Client: The target is a DUF3243 domain-containing protein from Bacillota: MNTSHITEGLDPRKAALINNFANIAKGKGSDEMLPLLLAVSNKAKKEGISFTQDETNAIINILRDDMNPEQQGKLDLFMQMLKNA

The starting minibinder is: QSFEILLLLFFVKALKSGDEKAMIAIMAIVIYFQTGGDPEEARREFRRLFRENPEFFDSDLSEEEFEEIFFRSLEQ

Predicted complex (target, then binder):
């Protein structure tokens, strides 16, 4: 996963969080995903790192732009699930 | 919102690699939090999404395998 475009305009701490997460996640399967997610999320919370809605939307658009229509459809369904939270 | 961004990144990674198990695990996490941490209610909601979106959930996974991944993802 290419994270350089995602992090280009972000606060260095937010960029580091995303890059560290992407790097650690490279070798992880589904069985290890939840513990990793919780660990990184907890670290972000302790450091006061959060993303605005505008930042989140910009990241989504960048990721979506690198997808084919089938992948975009699946991403859109996932985003609908997140909005219902 | 850092949690949502991390979930998104995992989902995109799984989507690009075709890792259906990973996509299911991420969706289970989202549904679990949406239902207030009730595993039975979360499982029913996941099954509803499965039935309503067959193109999203490819036929390679059985219902039992979906449930196994879901349960494992909710170790907490």
């Amino acid at each position: 996963m290419n994270t350089s475009h995602i992090t280009e305009g972000l606060d260095p701490r937010k960029a580091a969080l995303i890059n560290n997460f992407a790097n650690i996640a490279k070798g992880k399967g589904s069985d290890e995903m939840l513990p990793l997610l919780l660990a990184v999320s907890n670290k972000a919370k302790k450091e006061g790192i959060s993303f605005t809605q505008d930042e989140t939307n910009a990241i989504i658009n960048i990721l979506r732009d690198d997808m084919n229509p089938e992948q975009q459809g699946k991403l859109d369904l996932f985003m609908q699930m997140l909005k219902n939270a | 919102q850092s949690f949502e961004i991390l979930l998104l990144l995992f989902f995109v990674k799984a989507l690009k690699s075709g890792d259906e198990k990973a996509m299911i695990a991420i969706m289970a996490i989202v549904i679990y939090f949406q239902t207030g941490g009730d595993p039975e209610e979360a499982r029913r909601e996941f099954r509803r999404l499965f039935r309503e979106n067959p193109e999203f959930f490819d036929s390679d996974l059985s219902e039992e395998e979906f449930e196994e991944i879901f349960f494992r993802s909710l170790e907490q």

Consultant: Every structure and binding outcome here is a prediction from a modelled interface, not a measurement.

Client: Does F3I+V12A+L49F leave the binder's predicted affinity intact?

Consultant: Predicted affinity actually increases, so this variant becomes the working design. In the binder's first helix, I3 keeps target S41 but loses L37, and A12 keeps target L63 while giving up M1 and M67. In the third helix, F49 meets target M81 as leucine did. Smaller side chains may let the first helix seat more comfortably, though no single substitution can take the credit.

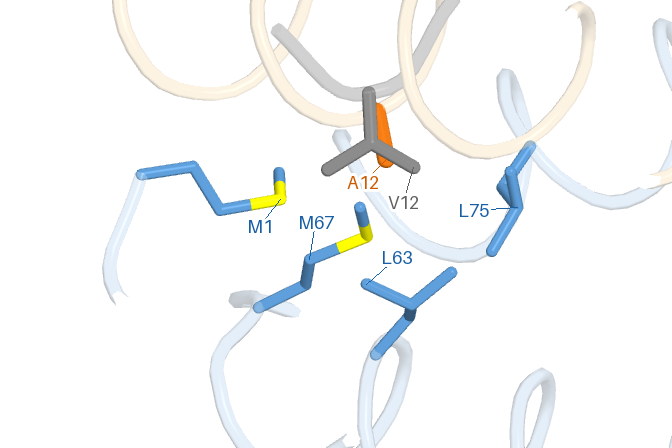
V12A beside target M1, L63, M67 and L75, with the old side chain gray, the new one orange and target residues blue. Only one of the repeated predictions is pictured each time, with dashes for its possible hydrogen bonds; the description keeps to bonds found in a majority of the models.

Client: We are deciding which designs to keep. Should L6Y+F11L+M23W bind worse than the working design?

Consultant: Yes, it is predicted to bind worse, so we leave it. Binder Y6 retains target F21 and V40 but loses L37, and its hydroxyl may be unwelcome among these nonpolar residues. Binder L11 has the same target partners as phenylalanine, L75 and F78, while W23 leans more firmly on target K74.

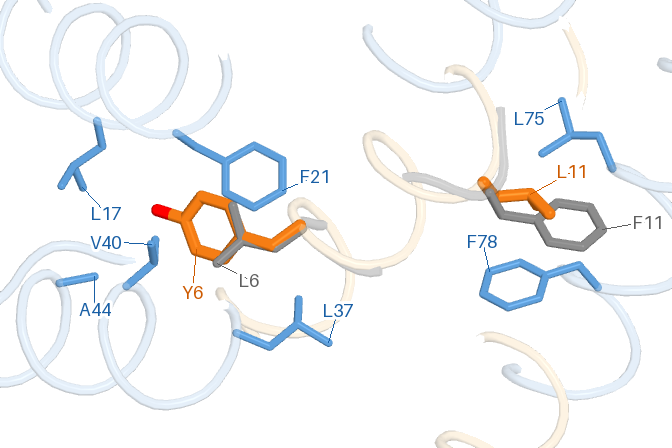
L6Y and F11L with target L17, F21, L37, V40, A44, L75 and F78.

Client: Is predicted binding worse or better with L8F+V30I+N53Q?

Consultant: Worse, so the working design stays. Binder F8 trades target L63 for M79 and L82, I30 keeps valine's partners, and Q53 sits more firmly against target L77. Elsewhere, binder I3 and K16 lose target S41 and D66. All three side chains grow, which may push the helices out of their best fit.

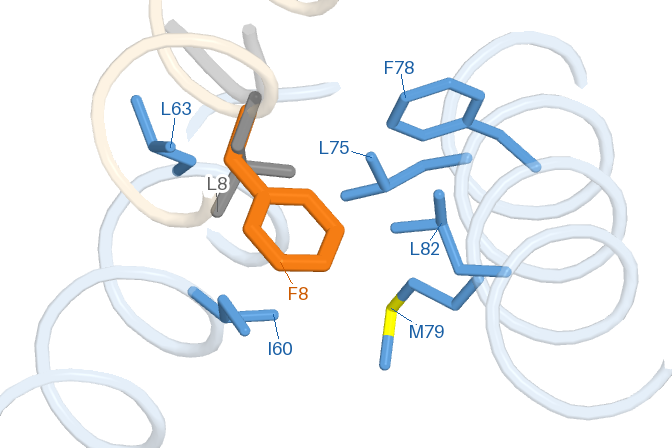
L8F among target I60, L63, L75, F78, M79 and L82.

Client: Can L8I+F10M+M27V be regarded as beneficial for engaging the target?

Consultant: Yes, the prediction is favorable, and we carry all three forward. Binder I8 keeps target I60 and exchanges L63 and F78 for M79 and L82. F8 reached those two as well, so shape may matter more than reaching them. Binder M10 covers a narrower patch, target F21, M33 and L37, and V27 keeps only target M81. Meanwhile binder I3 and F33 gain target L37, perhaps because the trimmed surface settles differently.

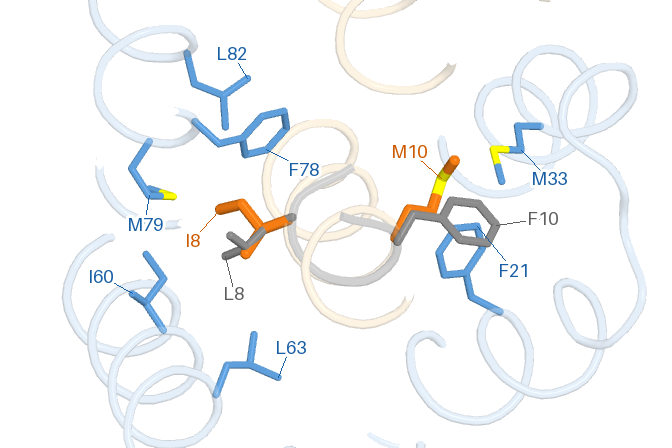
L8I and F10M with target F21, M33, I60, L63, F78, M79 and L82.

Client: Is binding preserved, improved or reduced following A25H+F33R+D58E?

Consultant: Preserved in the prediction, so the working design stands. Binder H25 adds a hydrogen bond to the backbone of target S30 and touches D31. R33 abandons phenylalanine's target partners L34, L37 and L38. E58 loses a salt bridge with target K74 but also escapes the like charge of E70. Gains and losses may cancel.

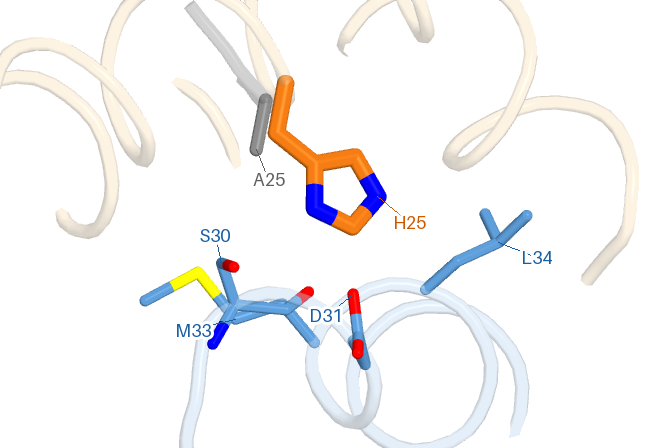
A25H near target S30, D31, M33 and L34.

Client: Does A12W+L15Y+V27M leave predicted affinity intact?

Consultant: No, predicted affinity drops sharply, and the variant is set aside. Binder W12 spreads beyond target L63 to M1, D66 and M67, while Y15 loses leucine's hold on target M67 and L75. Binder M27 still meets target M81. Two large rings a helical turn apart plausibly prop the first helix away from the target.

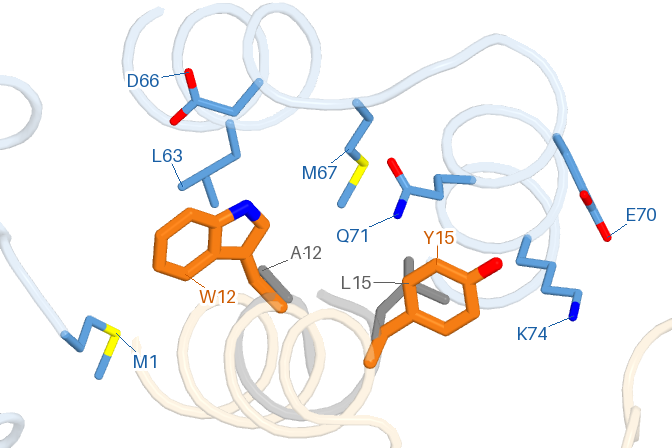
L15Y and A12W with target M1, L63, D66, M67, E70, Q71 and K74.

Client: Should I31F+Q76L bind worse than the working design?

Consultant: No, it is expected to bind better and becomes the working design. Binder F31 turns a glancing contact with target M81 into real packing. At the binder's C-terminus, L76 adds target L34 to the existing P35 contact, and binder F49 also gains target L77. Covering more nonpolar surface at the edges is a likely explanation.

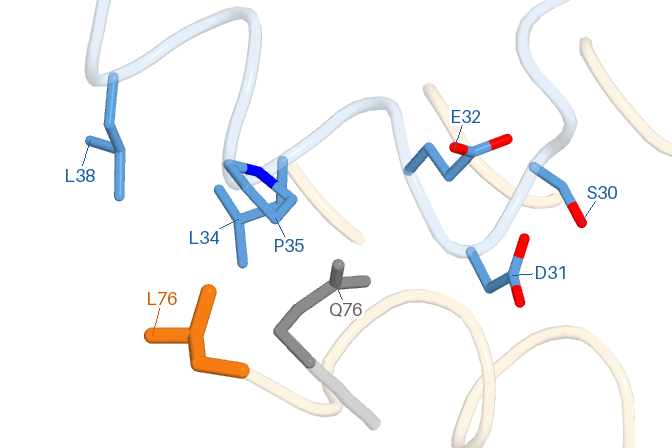
Q76L near target S30, D31, E32, L34, P35 and L38.

Client: Is predicted binding worse or better with I26V+F33I?

Consultant: Neither; it is about unchanged, and we adopt neither. In the second helix, V26 meets target F78 just as isoleucine did. I33 loses target L34 and L38 and only grazes L37. Along with the F33R variant, this suggests that the ring at binder position 33 matters less than its contacts imply.

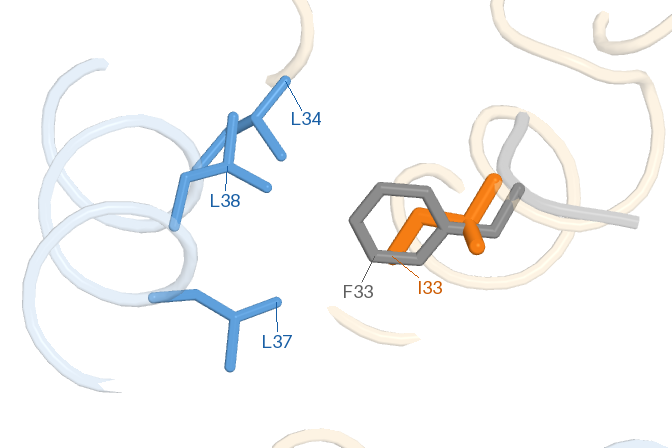
F33I opposite target L34, L37 and L38.

Client: Can L6F+L15M+M23F be regarded as beneficial?

Consultant: No, it is predicted to be detrimental, so it is dropped. Binder F6 shifts from target L37 and S41 toward L17, I18 and F51. M15 loses target L75, and F23 only brushes target K74, as methionine did. Both aromatics tried at binder position 6 lose L37, hinting that leucine fits this site better.

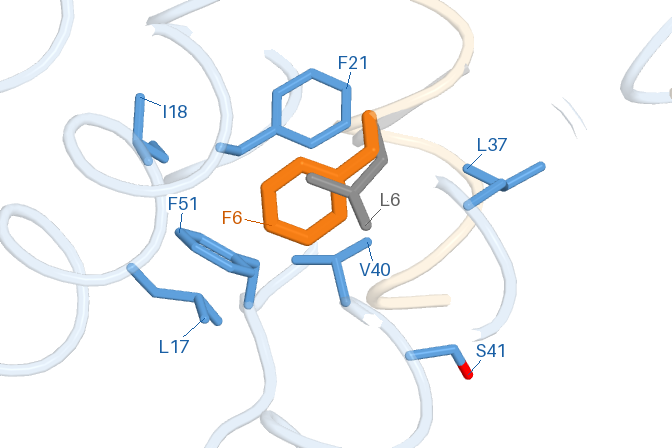
L6F among target L17, I18, F21, L37, V40, S41 and F51.

Client: Is binding preserved, improved or reduced following I5L+S73A?

Consultant: The prediction has it preserved, so nothing is carried forward. Binder L5 keeps target F51 and I59 while losing T56, apparently a tolerable exchange between similar side chains. In the fourth helix, A73 skims target S30, D31 and L34 as lightly as serine.

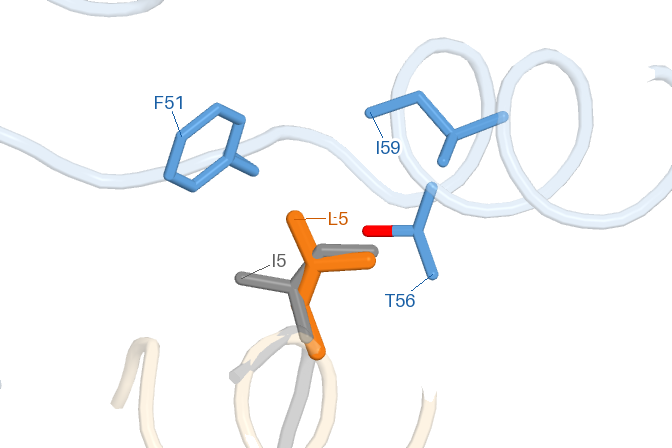
I5L beside target F51, T56 and I59.

Client: Does F11M+I69T+S73A leave predicted affinity intact?

Consultant: It actually raises predicted affinity, giving a new working design. Binder M11 keeps target F78 and releases L75, while binder F56 gains F78 and L9 gains target L63. Binder L15 swaps packing against target Q71 for a backbone hydrogen bond. T69 and A73 make only faint contact around target S30. Flexible methionine may let its neighbors settle, but its effect is not isolated.

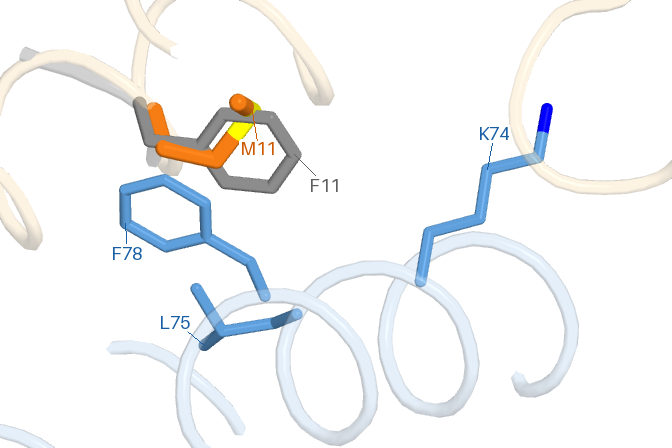
F11M with target K74, L75 and F78.

Client: Should K13L+D60S+R72K bind worse than the working design?

Consultant: No, it should bind about the same, so we keep what we have. Binder L13 goes from grazing target M1 to resting against M1, A22 and K26, but binder I3 and K16 lose target L37 and M67. Binder position 60 has no lasting target contact either way, and K72 stays beside target D31, preserving the positive charge.

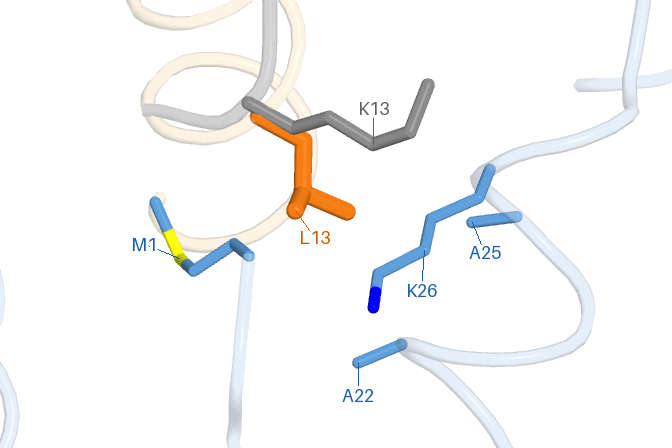
K13L near target M1, A22, A25 and K26.

Client: Is predicted binding worse or better with S2Y+M10L+A73L?

Consultant: Much worse, so none is kept. Binder S2 hydrogen-bonds to the backbone of target I49 and touches F51; tyrosine gives up both and lies against target S41, A44 and K45. Binder L10 adds target L37, and L73 remains marginal. The lost hydrogen bond is my main suspect, since it may anchor the start of the first helix.

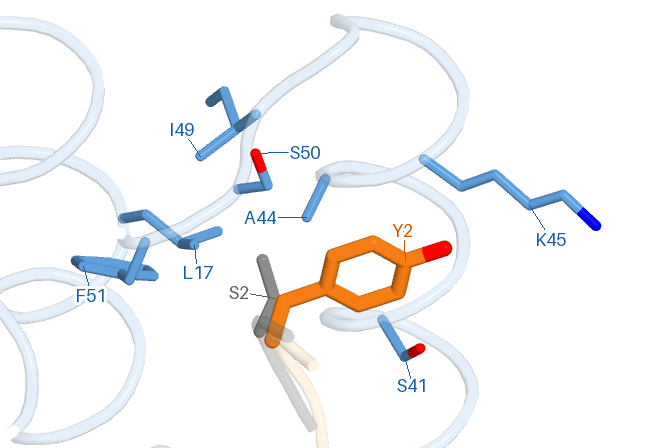
S2Y with target L17, S41, A44, K45, I49, S50 and F51.

Client: Can A12V+V27M+L76Q be regarded as beneficial?

Consultant: No, the computed effect is detrimental, and the working design stays. All three restore starting residues. Binder V12 adds target M1, M67 and L75, and M27 adds target F78, yet binder I5 and F56 lose target T56 and F78. Q76 loses target L34. The larger residues at 12 and 27 may gain contacts at their neighbors' expense.

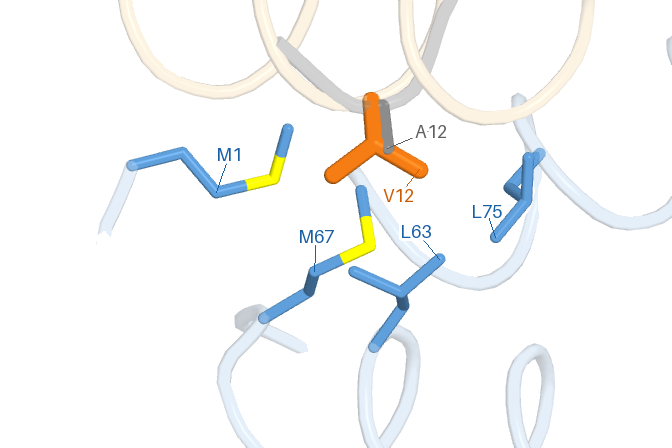
A12V beside target M1, L63, M67 and L75.

Client: Is binding preserved, improved or reduced following F33A+Q34L+F56N?

Consultant: Greatly reduced in the prediction, so we discard it. Binder A33 no longer reaches the target, and L34 cannot make glutamine's hydrogen bond to the backbone of target M81. In the binder's loop, N56 keeps target L77 but loses F78 and K74, including a backbone hydrogen bond. Since other variants tolerate replacing binder F33, positions 34 and 56 are the likelier causes.

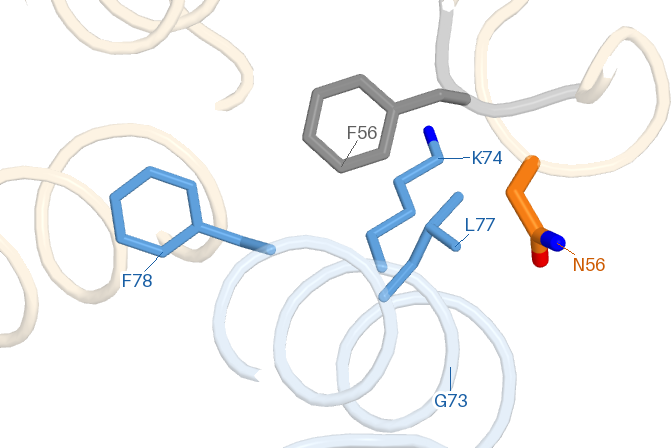
F56N near target G73, K74, L77 and F78.

Client: Does Q1S+I26V+F50R leave predicted affinity intact?

Consultant: Predicted affinity goes up, and this becomes the working design. Binder S1 loses a faint contact with target F51, V26 keeps target F78, and position 50 has no stable target partner before or after. Binder L9 gains target F21, while I3 and F56 lose target L37 and F78. These contacts do not explain the improvement.

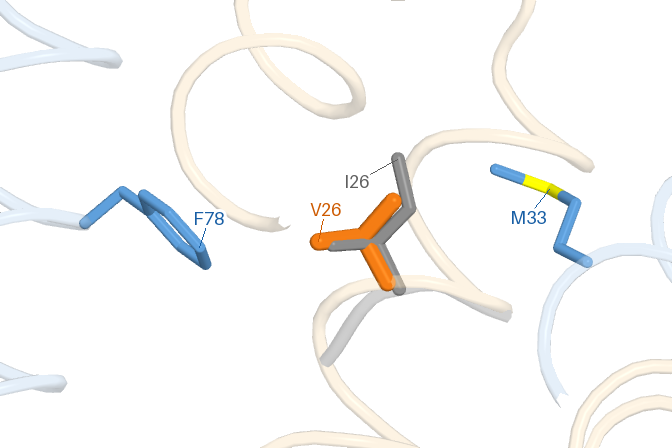
I26V with target M33 and F78.

Client: Should L9F+L76F bind worse than the working design?

Consultant: Yes, it is expected to bind worse and is not adopted. Binder F9 keeps target F21 but leaves I18 and L63 for M1, T3 and A22, as though the ring cannot fit leucine's place. Binder F76 adds target L38, but nearby R72 loses its salt bridge with target D31.

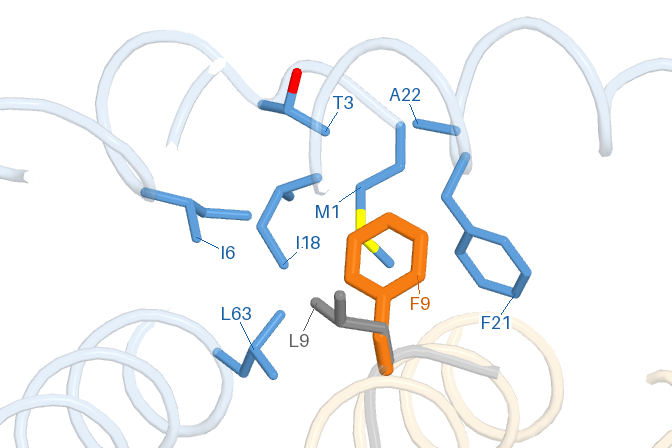
L9F among target M1, T3, I6, I18, F21, A22 and L63.

Client: Is predicted binding worse or better with L6K+L9K+F56L?

Consultant: Far worse, and it is rejected. No reliable bound arrangement emerges, so new contacts cannot be described. In the working design, binder L6 and L9 lie against a largely nonpolar patch including target I18, F21, L37, V40 and L63, and F56 meets target K74 and L77. Burying two lysine charges in that patch would probably be very costly.

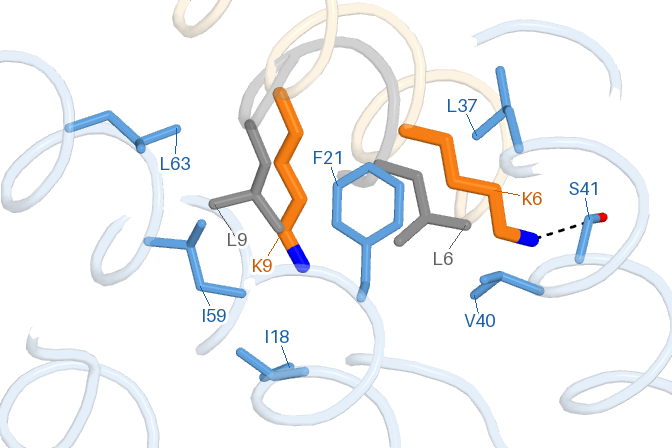
L9K and L6K with target I18, F21, L37, V40, S41, I59 and L63.

Client: Which design comes out best overall?

Consultant: The working design reached with Q1S+I26V+F50R, which is predicted to bind far better than the start, through a confidently modelled interface: SSIEILLILMMAKALKSGDEKAMIAVVAIVFYFQTGGDPEEARREFRRFRRENPEFFDSDLSEEEFEETFFRALEL

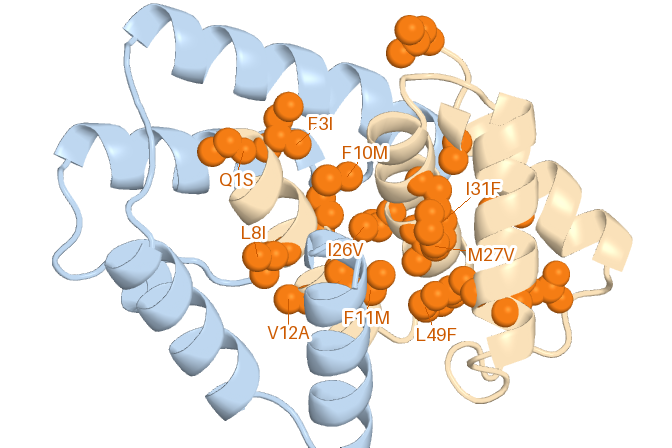
The whole final complex, with the target pale blue, the binder pale orange and side chains that differ from the start as orange spheres.

Client: What does this target want from a binder?

Consultant: The predictions favor a closely fitting hydrophobic surface, though substitutions come in groups and individual preferences are inferred. The binder's first helix carries much of the interface with moderate, nonaromatic side chains: leucine at 6 and 9 against target F21 and its neighbors, isoleucine at 8, methionine at 10 and 11, a small alanine at 12 facing target L63, and leucine at 15.

Around target L77, F78 and M81, they favor compact valines at binder 26, 27 and 30, with phenylalanines at 31, 49 and 56. Leucine at binder 76 suits target L34 and P35. Polar contacts worth keeping are binder S2 and Q34 to the backbone of target I49 and M81, and R72 to target D31. Binder positions 5, 13 and 33 appear more forgiving.

The predictions argue against charges at binder 6 and 9, large rings at 2, 6, 8, 9, 12 and 15, and losing the backbone hydrogen bonds. Above all, they discourage adding bulk merely to touch more of the target, because it often comes with lost contacts elsewhere.